The starting design is a 79-residue minibinder directed at the protein component of ribonuclease P from Prevotellaceae.

Target sequence: MVEKPSNSFPKQERICSKKLMDRLFNGRESHAMSAYPIRVIYRFETQEGGDDELPKAQVLMSVPKKCFKRAVKRNRVKRQMREAYRCNRHLLTAQVPENKSVLIAFVWLDAALYPTKEVAEKMKNLLQRISEKL

Starting binder sequence: MKEKLLVIKYKNYEFVMEPSPNFTFDMKNGVLITISKKTGKIVRKIPVKLLKKNGIKVVIAEDEEDVDKAFEELEEEEN

Predicted complex (target, then binder):
Amino acid sequence: MVEKPSNSFPKQERICSKKLMDRLFNGRESHAMSAYPIRVIYRFETQEGGDDELPKAQVLMSVPKKCFKRAVKRNRVKRQMREAYRCNRHLLTAQVPENKSVLIAFVWLDAALYPTKEVAEKMKNLLQRISEKL
Amino acid sequence: MKEKLLVIKYKNYEFVMEPSPNFTFDMKNGVLITISKKTGKIVRKIPVKLLKKNGIKVVIAEDEEDVDKAFEELEEEEN
């Protein structure tokens, strides 16, 4: 039995798309944890229709201007975080069930630069802890 | 050629979305689209005006080197 004979975007789907960021940052089902100097905010989402065509993870990286006034430093930290995520994302994404996905935002907290190895260790810590909540 | 990056401004946050291994982003006719790299099919559509109504501003950076320029474009839109 098909879910619904309606053949257009459901009204709920349009609303969900525009509310996604609000749910992440203001929702009751969003969770936060830290491995200083990285904070993560995340939530698990049920994929509509059970289709494997959607990403398992939607990941955002932020380095606030209050941490570094120079864009060169902010971009260096963003690259460190992105590289650390890419090298370790399997710790989380391999654990996400087929009918679910995760929305994640990583936010830098400190005004100092860190060694790449330390950033990787903090990212690995957070990814493992998120996977434990599945 | 480097992969396109989705740049997002929400409240006082500035985000770069990490590309998924199997999906990419594009913008066509005021609609942010997610495309499967394997099939080439569009799997998600979100009107940019709808995001803006909810305080979410987006632009596509053509690669990592264009990210700062993309954020500057978003800051100009706020005015």

The binder lays its second strand against the target's strand around V59 to S62, forming backbone hydrogen bonds through binder E14, V16 and E18. Its Y10, Y13, F15 and M17 cover a hydrophobic patch comprising target M21, F25 and L60, while its acidic E14, E18, E64 and E75 pair with target K65 and R82. All structures and outcomes described here are model predictions, untested by experiment. Each variant is compared with the parent, the best design up to that point.

## Variant 1: P21I+E75F

The effect of P21I+E75F is a large drop in predicted affinity. In the parent, the binder's loop residue P21 rests against target R89, and E75, in its second helix, forms a salt bridge with target K65. Phenylalanine cannot supply that charge, and isoleucine removes proline's backbone constraint. The variant cannot be placed reliably on the target, so neither swap can be singled out.

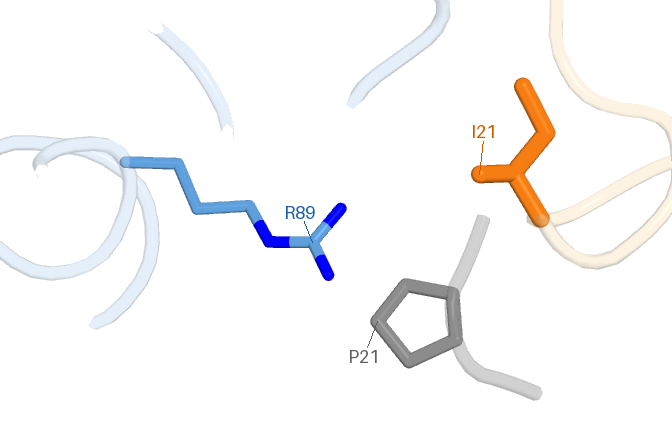
P21I near target R89, with the variant laid onto the parent's pose; in close-ups the old side chain is gray, the new one orange and target residues blue. Only one of the repeated predictions is pictured each time, with dashes for its possible hydrogen bonds; the text counts only contacts that most of the models share.

## Variant 2: E14F+V16R+R44Y

The net result of E14F+V16R+R44Y is poorer predicted binding. Binder E14 and V16 belong to the pairing strand, with E14 also bridging to target K65, while R44 in the fifth strand hydrogen-bonds to target Q58. Removing an acid and adding an arginine plausibly suits this basic surface badly, but the model finds no dependable arrangement in which to check this.

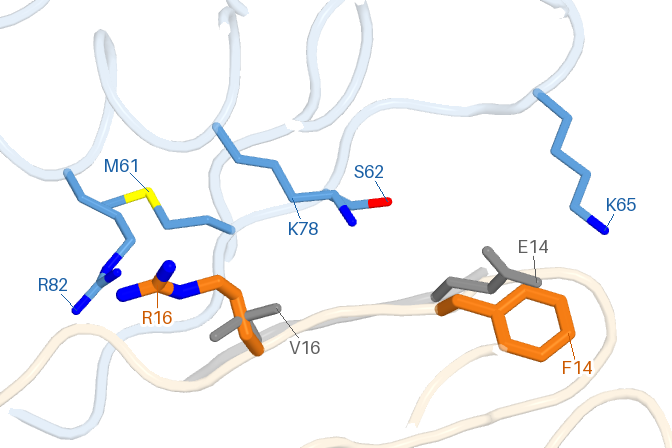
V16R and E14F laid onto the parent's pose, with target M61, S62, K65, K78 and R82.

## Variant 3: E64D

As far as predicted binding goes, E64D is neutral. Like the glutamate, the shorter aspartate in the binder's second helix lies against target R79 and forms a salt bridge with R82. The position appears to tolerate a change in length when the charge is kept. The parent is retained.

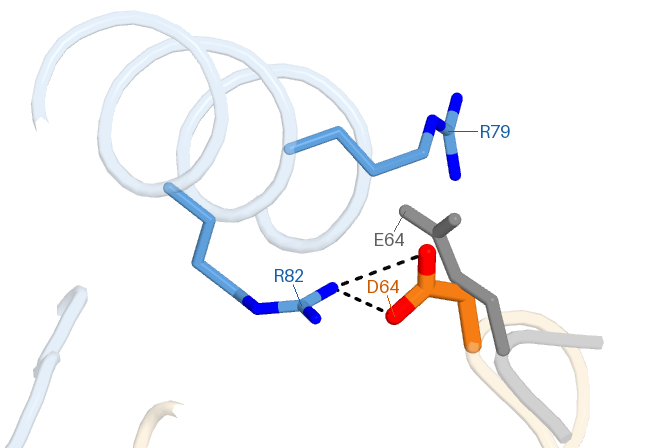
E64D with target R79 and R82.

## Variant 4: P21L

For P21L, the prediction is essentially no change in binding. Leucine gives up the proline's packing on target R89 and finds no lasting replacement, so that contact seems dispensable. This casts some suspicion on E75F in variant 1, although leucine is an imperfect stand-in for isoleucine. The swap is not kept.

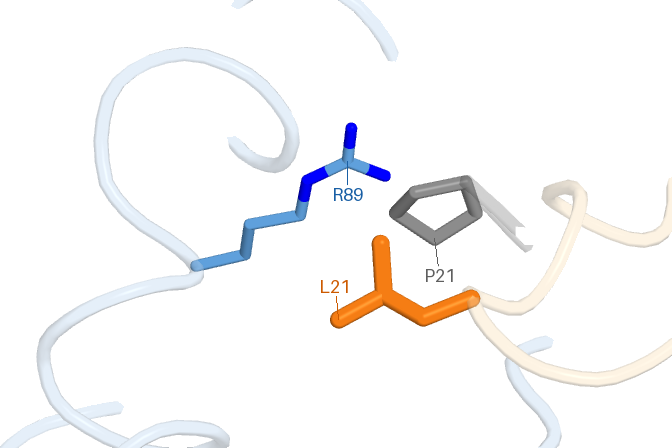
P21L with target R89.

## Variant 5: N54Q

Relative to the parent, N54Q strengthens the predicted association. Both amides, in the binder's first helix, pack on target K18, but glutamine reaches one methylene further. Elsewhere, binder L6 and R44 gain contact with target C16, and binder N22 with target P55. The benefit may come from a small reseating of the binder, since the local contact is unchanged. This variant becomes the parent.

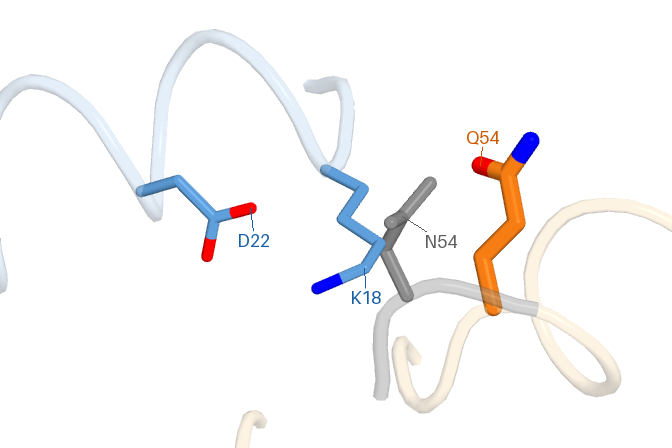
N54Q with target K18 and D22.

## Variant 6: E18V

E18V is examined next, and modelled binding is greatly diminished by it. Just past the pairing strand, binder E18 packs on target V59 and Y85 and forms salt bridges with R82 and R86. Valine retains only the backbone hydrogen bond to target V59. The likely difficulty is that, in this parent, it surrenders both charge pairing and packing, with too little gained elsewhere to compensate.

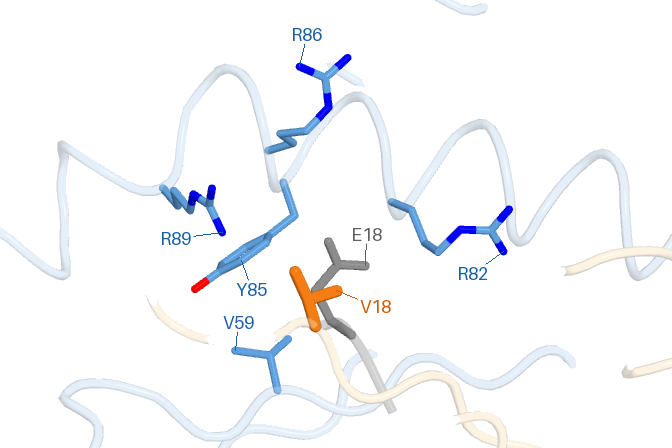
E18V with target V59, R82, Y85, R86 and R89.

## Variant 7: P19S+E64I

P19S+E64I sharply lowers predicted affinity. The binder's loop position 19 only grazes target arginines, whether proline or serine. Isoleucine at 64 still packs on target R79 but cannot form the salt bridge with R82. Given the tolerance of aspartate, the missing charge is a reasonable suspect, though a more flexible loop could also contribute.

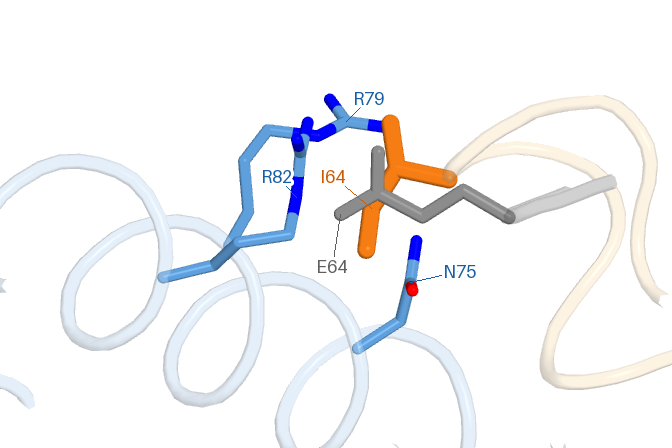
E64I with target N75, R79 and R82.

## Variant 8: F15V

The overall result for F15V is much poorer computed binding. From the pairing strand, the binder's phenylalanine spans target F25, L60, S62 and A105, whereas valine reaches only L60. Because this swap stands alone, it is good evidence that the patch needs a large hydrophobic side chain to fill it.

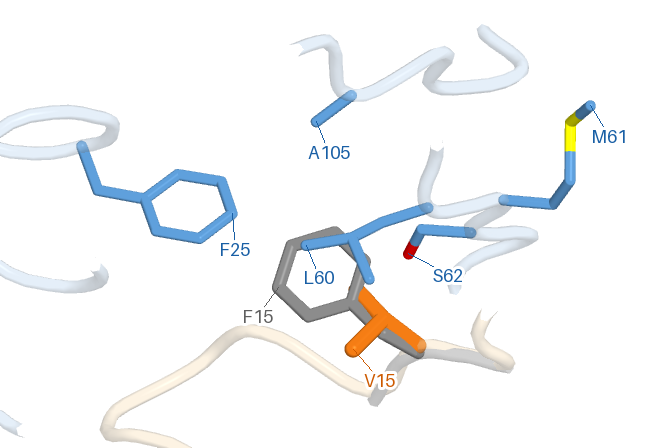
F15V with target F25, L60, M61, S62 and A105.

## Variant 9: E18P+L51Y

In terms of predicted binding, E18P+L51Y is detrimental. Proline still packs on target V59 and Y85, but it loses the salt bridges and, lacking an amide hydrogen, the backbone bond to V59. In the binder's first helix, tyrosine packs on target C16, which leucine only brushed, and hydrogen-bonds to the backbone of target I15. The binder shifts, and its E14 and M17 lose their hold on target S62 and L60. Disrupted strand pairing may outweigh the tyrosine's new contacts.

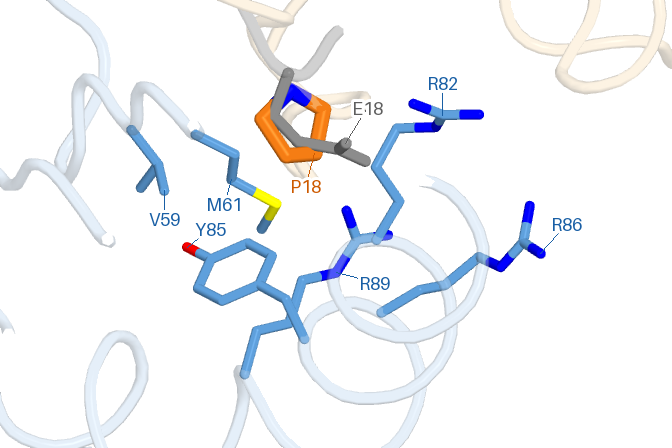
E18P with target V59, M61, R82, Y85, R86 and R89.

## Variant 10: Y10Q+E64Q

With Y10Q+E64Q, the prediction is greatly reduced binding. Y10, in the binder's first strand, packs on target M21 and F25 and hydrogen-bonds to D22. In the shifted complex, glutamine merely skims target C16 to K18. Binder Q64 trades the contacts with target R79 and R82 for packing on R86. Losing either the aromatic ring or the charge could account for the decline.

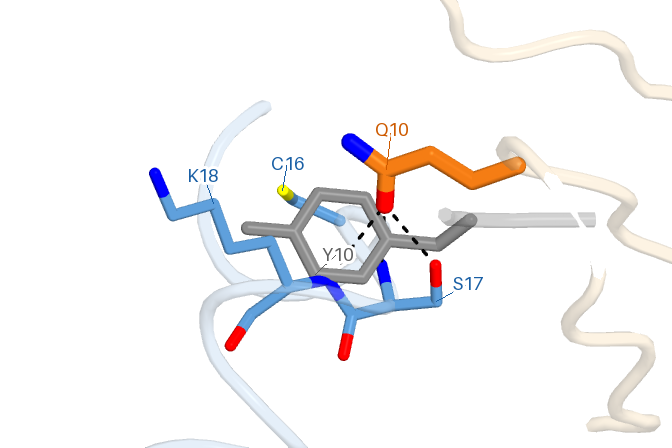
Y10Q with target C16, S17 and K18, the old binder laid onto the new pose.

## Variant 11: I42V

Compared with the parent, I42V leaves the predicted association about the same. Neither side chain at this binder loop position touches the target consistently, so removing a methyl group would be expected to matter little. A new salt bridge between binder E65 and target R79 brings no evident benefit, and the parent stands.

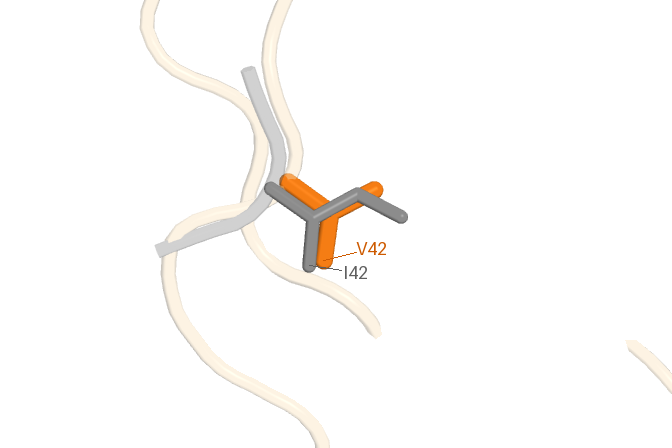
I42V, with no target residue close enough to be drawn.

## Variant 12: K45S

When K45S is examined, modelled binding is enhanced. The lysine in the binder's fifth strand only grazes target Q12, and serine lies lightly against target F9 and E13 to I15. Binder L32 now packs on target I15, binder R44 on target L54, and binder S20 bonds to the backbone of target A57, although the contacts gained with N54Q lapse. Removing a long, positive side chain may let this strand settle closer. The swap is carried forward.

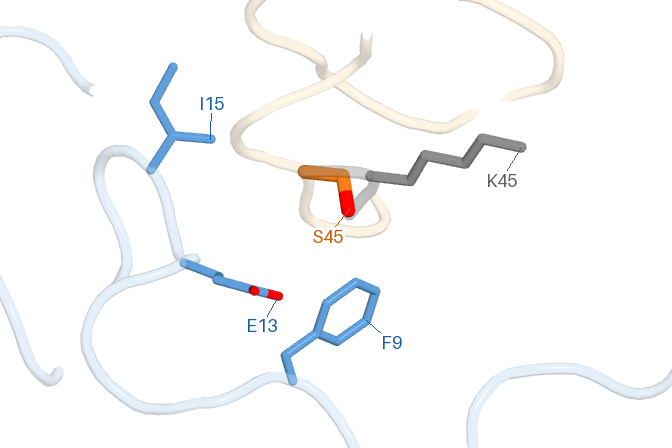
K45S with target F9, E13 and I15, the old binder laid onto the new pose.

## Variant 13: Y13Q+R44A

Y13Q+R44A raises predicted affinity. By this stage binder Y13, in the pairing strand, has no persistent target contact, nor does its replacement. Alanine at 44 keeps the packing on target R14 and I15 while releasing L54, and neighbouring binder I42 and V43 gain backbone hydrogen bonds to target K11 and R14. Trimming an arginine beside a target arginine could ease crowding and repulsion, but the swaps are not tested separately. Both enter the parent.

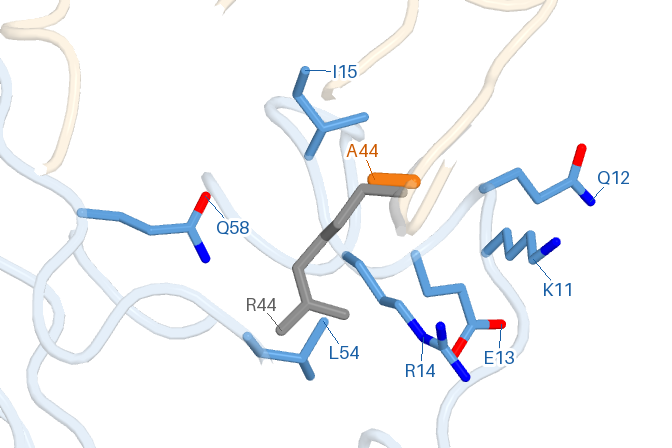
R44A with target K11 to I15, L54 and Q58.

## Variant 14: N12G

On balance, N12G leaves predicted binding unaffected. In this parent, the loop residue just before the binder's pairing strand makes no steady contact as either asparagine or glycine. Binder Y10 regains target F25 while binder I46 loses target I15, with no apparent net effect. The swap is set aside.

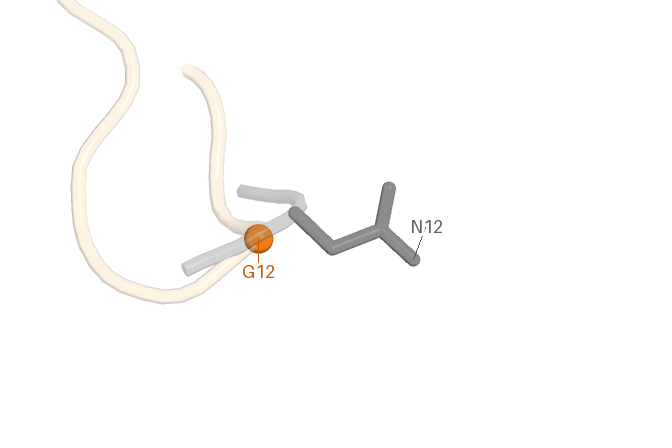
N12G, with no target residue near enough to be shown.

## Variant 15: T34Q

For computed binding to the target, T34Q is neutral. Threonine in the binder's fourth strand lightly touches target I15, and the longer glutamine also brushes P55. Such marginal contacts probably contribute little. Binder E14 loses its salt bridge with target K65 without evident cost, and the parent is unchanged.

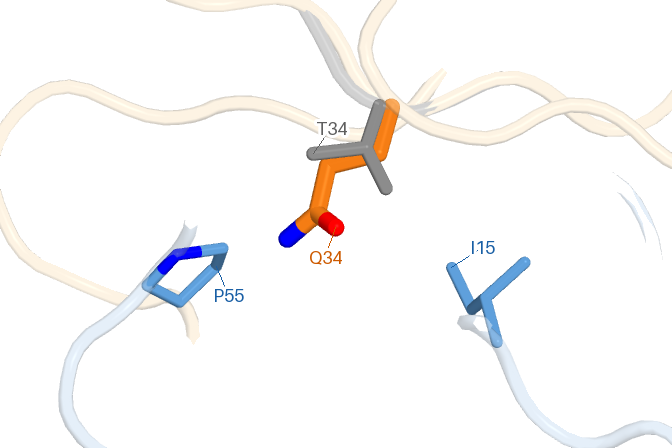
T34Q with target I15 and P55.

## Variant 16: L6Q+M17Y+V43A

For L6Q+M17Y+V43A, the model predicts far weaker binding. All three are binder strand residues that pack in the parent: L6 on target I15, M17 on L60, and V43 on D52 and L54. The swaps make the first polar, the second bulkier and the third smaller. No reliable complex emerges, so their individual effects remain unknown.

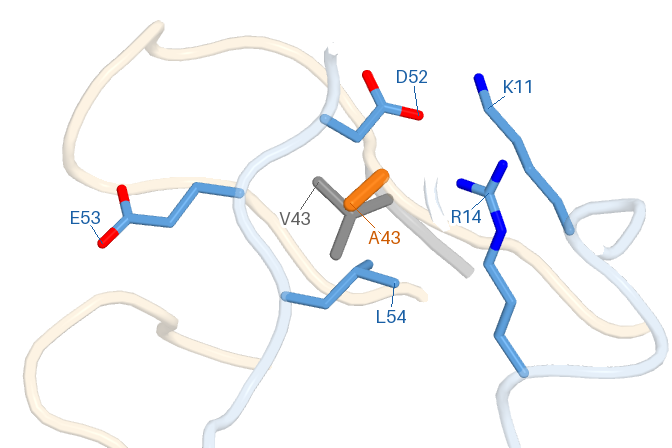
V43A laid onto the parent's pose, with target K11, R14, D52, E53 and L54.

## Variant 17: L6E+F25A+D68K

Relative to the parent, L6E+F25A+D68K weakens the modelled association. Binder L6 and F25, in the first and third strands, both pack on target I15. Glutamate instead forms a salt bridge with target R14, which alanine scarcely reaches. In the second helix, lysine loses the aspartate's hydrogen bond to target N75. Uncovering I15 and adding positive charge near a basic helix are both plausible causes.

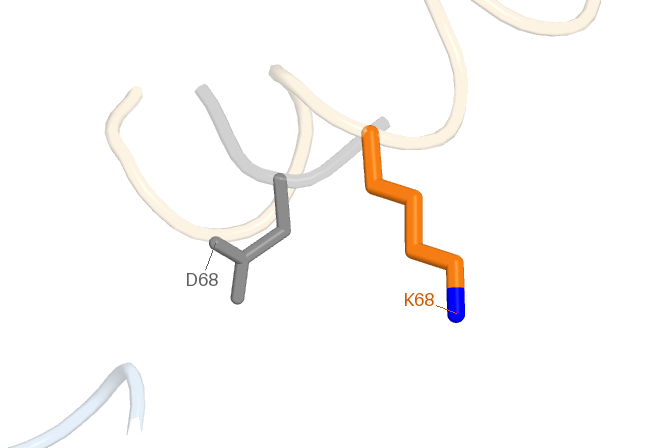
D68K, the old binder laid onto the new pose, with no target residue close enough to be drawn.

## Variant 18: E18V+V59K+F71L

Here E18V+V59K+F71L is considered, and predicted binding is enhanced. Binder V18 gives up the salt bridges and keeps the backbone bond to target V59, but this time it also packs on target V59, M61, R82 and Y85. In the second helix, binder L71 packs on target K78, which phenylalanine hardly reached. Binder position 59, in the sixth strand, stays clear of the target, while binder N12 and Q13 gain hydrogen bonds to target K65.

The contrast with variant 6 suggests that valine is acceptable when it can pack. Whether the accompanying swaps or the changed parent make this possible is unresolved. All three swaps are kept.

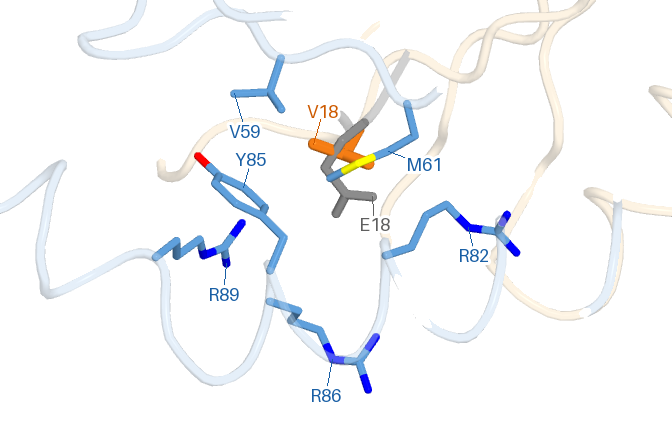
E18V with target V59, M61, R82, Y85, R86 and R89.

## The resulting design

Variant 18 is the best design overall. It carries Y13Q+E18V+R44A+K45S+N54Q+V59K+F71L, has a confidently modelled interface, and is predicted to bind far better than the starting design.

Final binder sequence: MKEKLLVIKYKNQEFVMVPSPNFTFDMKNGVLITISKKTGKIVASIPVKLLKKQGIKVKIAEDEEDVDKALEELEEEEN

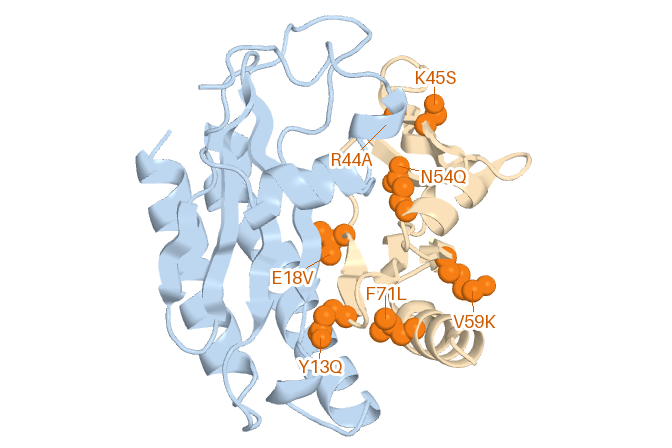
The whole final complex, with the target pale blue, the binder pale orange and side chains that differ from the start as orange spheres.

## What the target asks of a binder

The predictions favor a strand paired with target V59 to S62 through the backbone of binder positions 14, 16 and 18. Position 15 needs a large hydrophobic side chain against target F25 and L60, supported by Y10 on target M21 and M17 on target L60. Position 18 accommodates either a glutamate that pairs with the nearby arginines or, in the final context, a well-packed valine.

The target's basic face appears to favor acids at binder positions 14, 64, 68 and 75, with glutamate and aspartate equally suitable at 64. Around target I15, the models favor hydrophobic cover from binder L6, F25 and L32, and small residues at 44 and 45, which accompany new backbone bonds to target K11, Q12 and R14. Glutamine is preferred to asparagine at binder position 54, against target K18.

The predictions argue most directly against shrinking binder F15 or leaving position 18 with neither charge pairing nor packing. Proline at 18, neutral residues at 64 and polar replacements for L6 or Y10 also look unfavorable, although those swaps appear only in combination with others.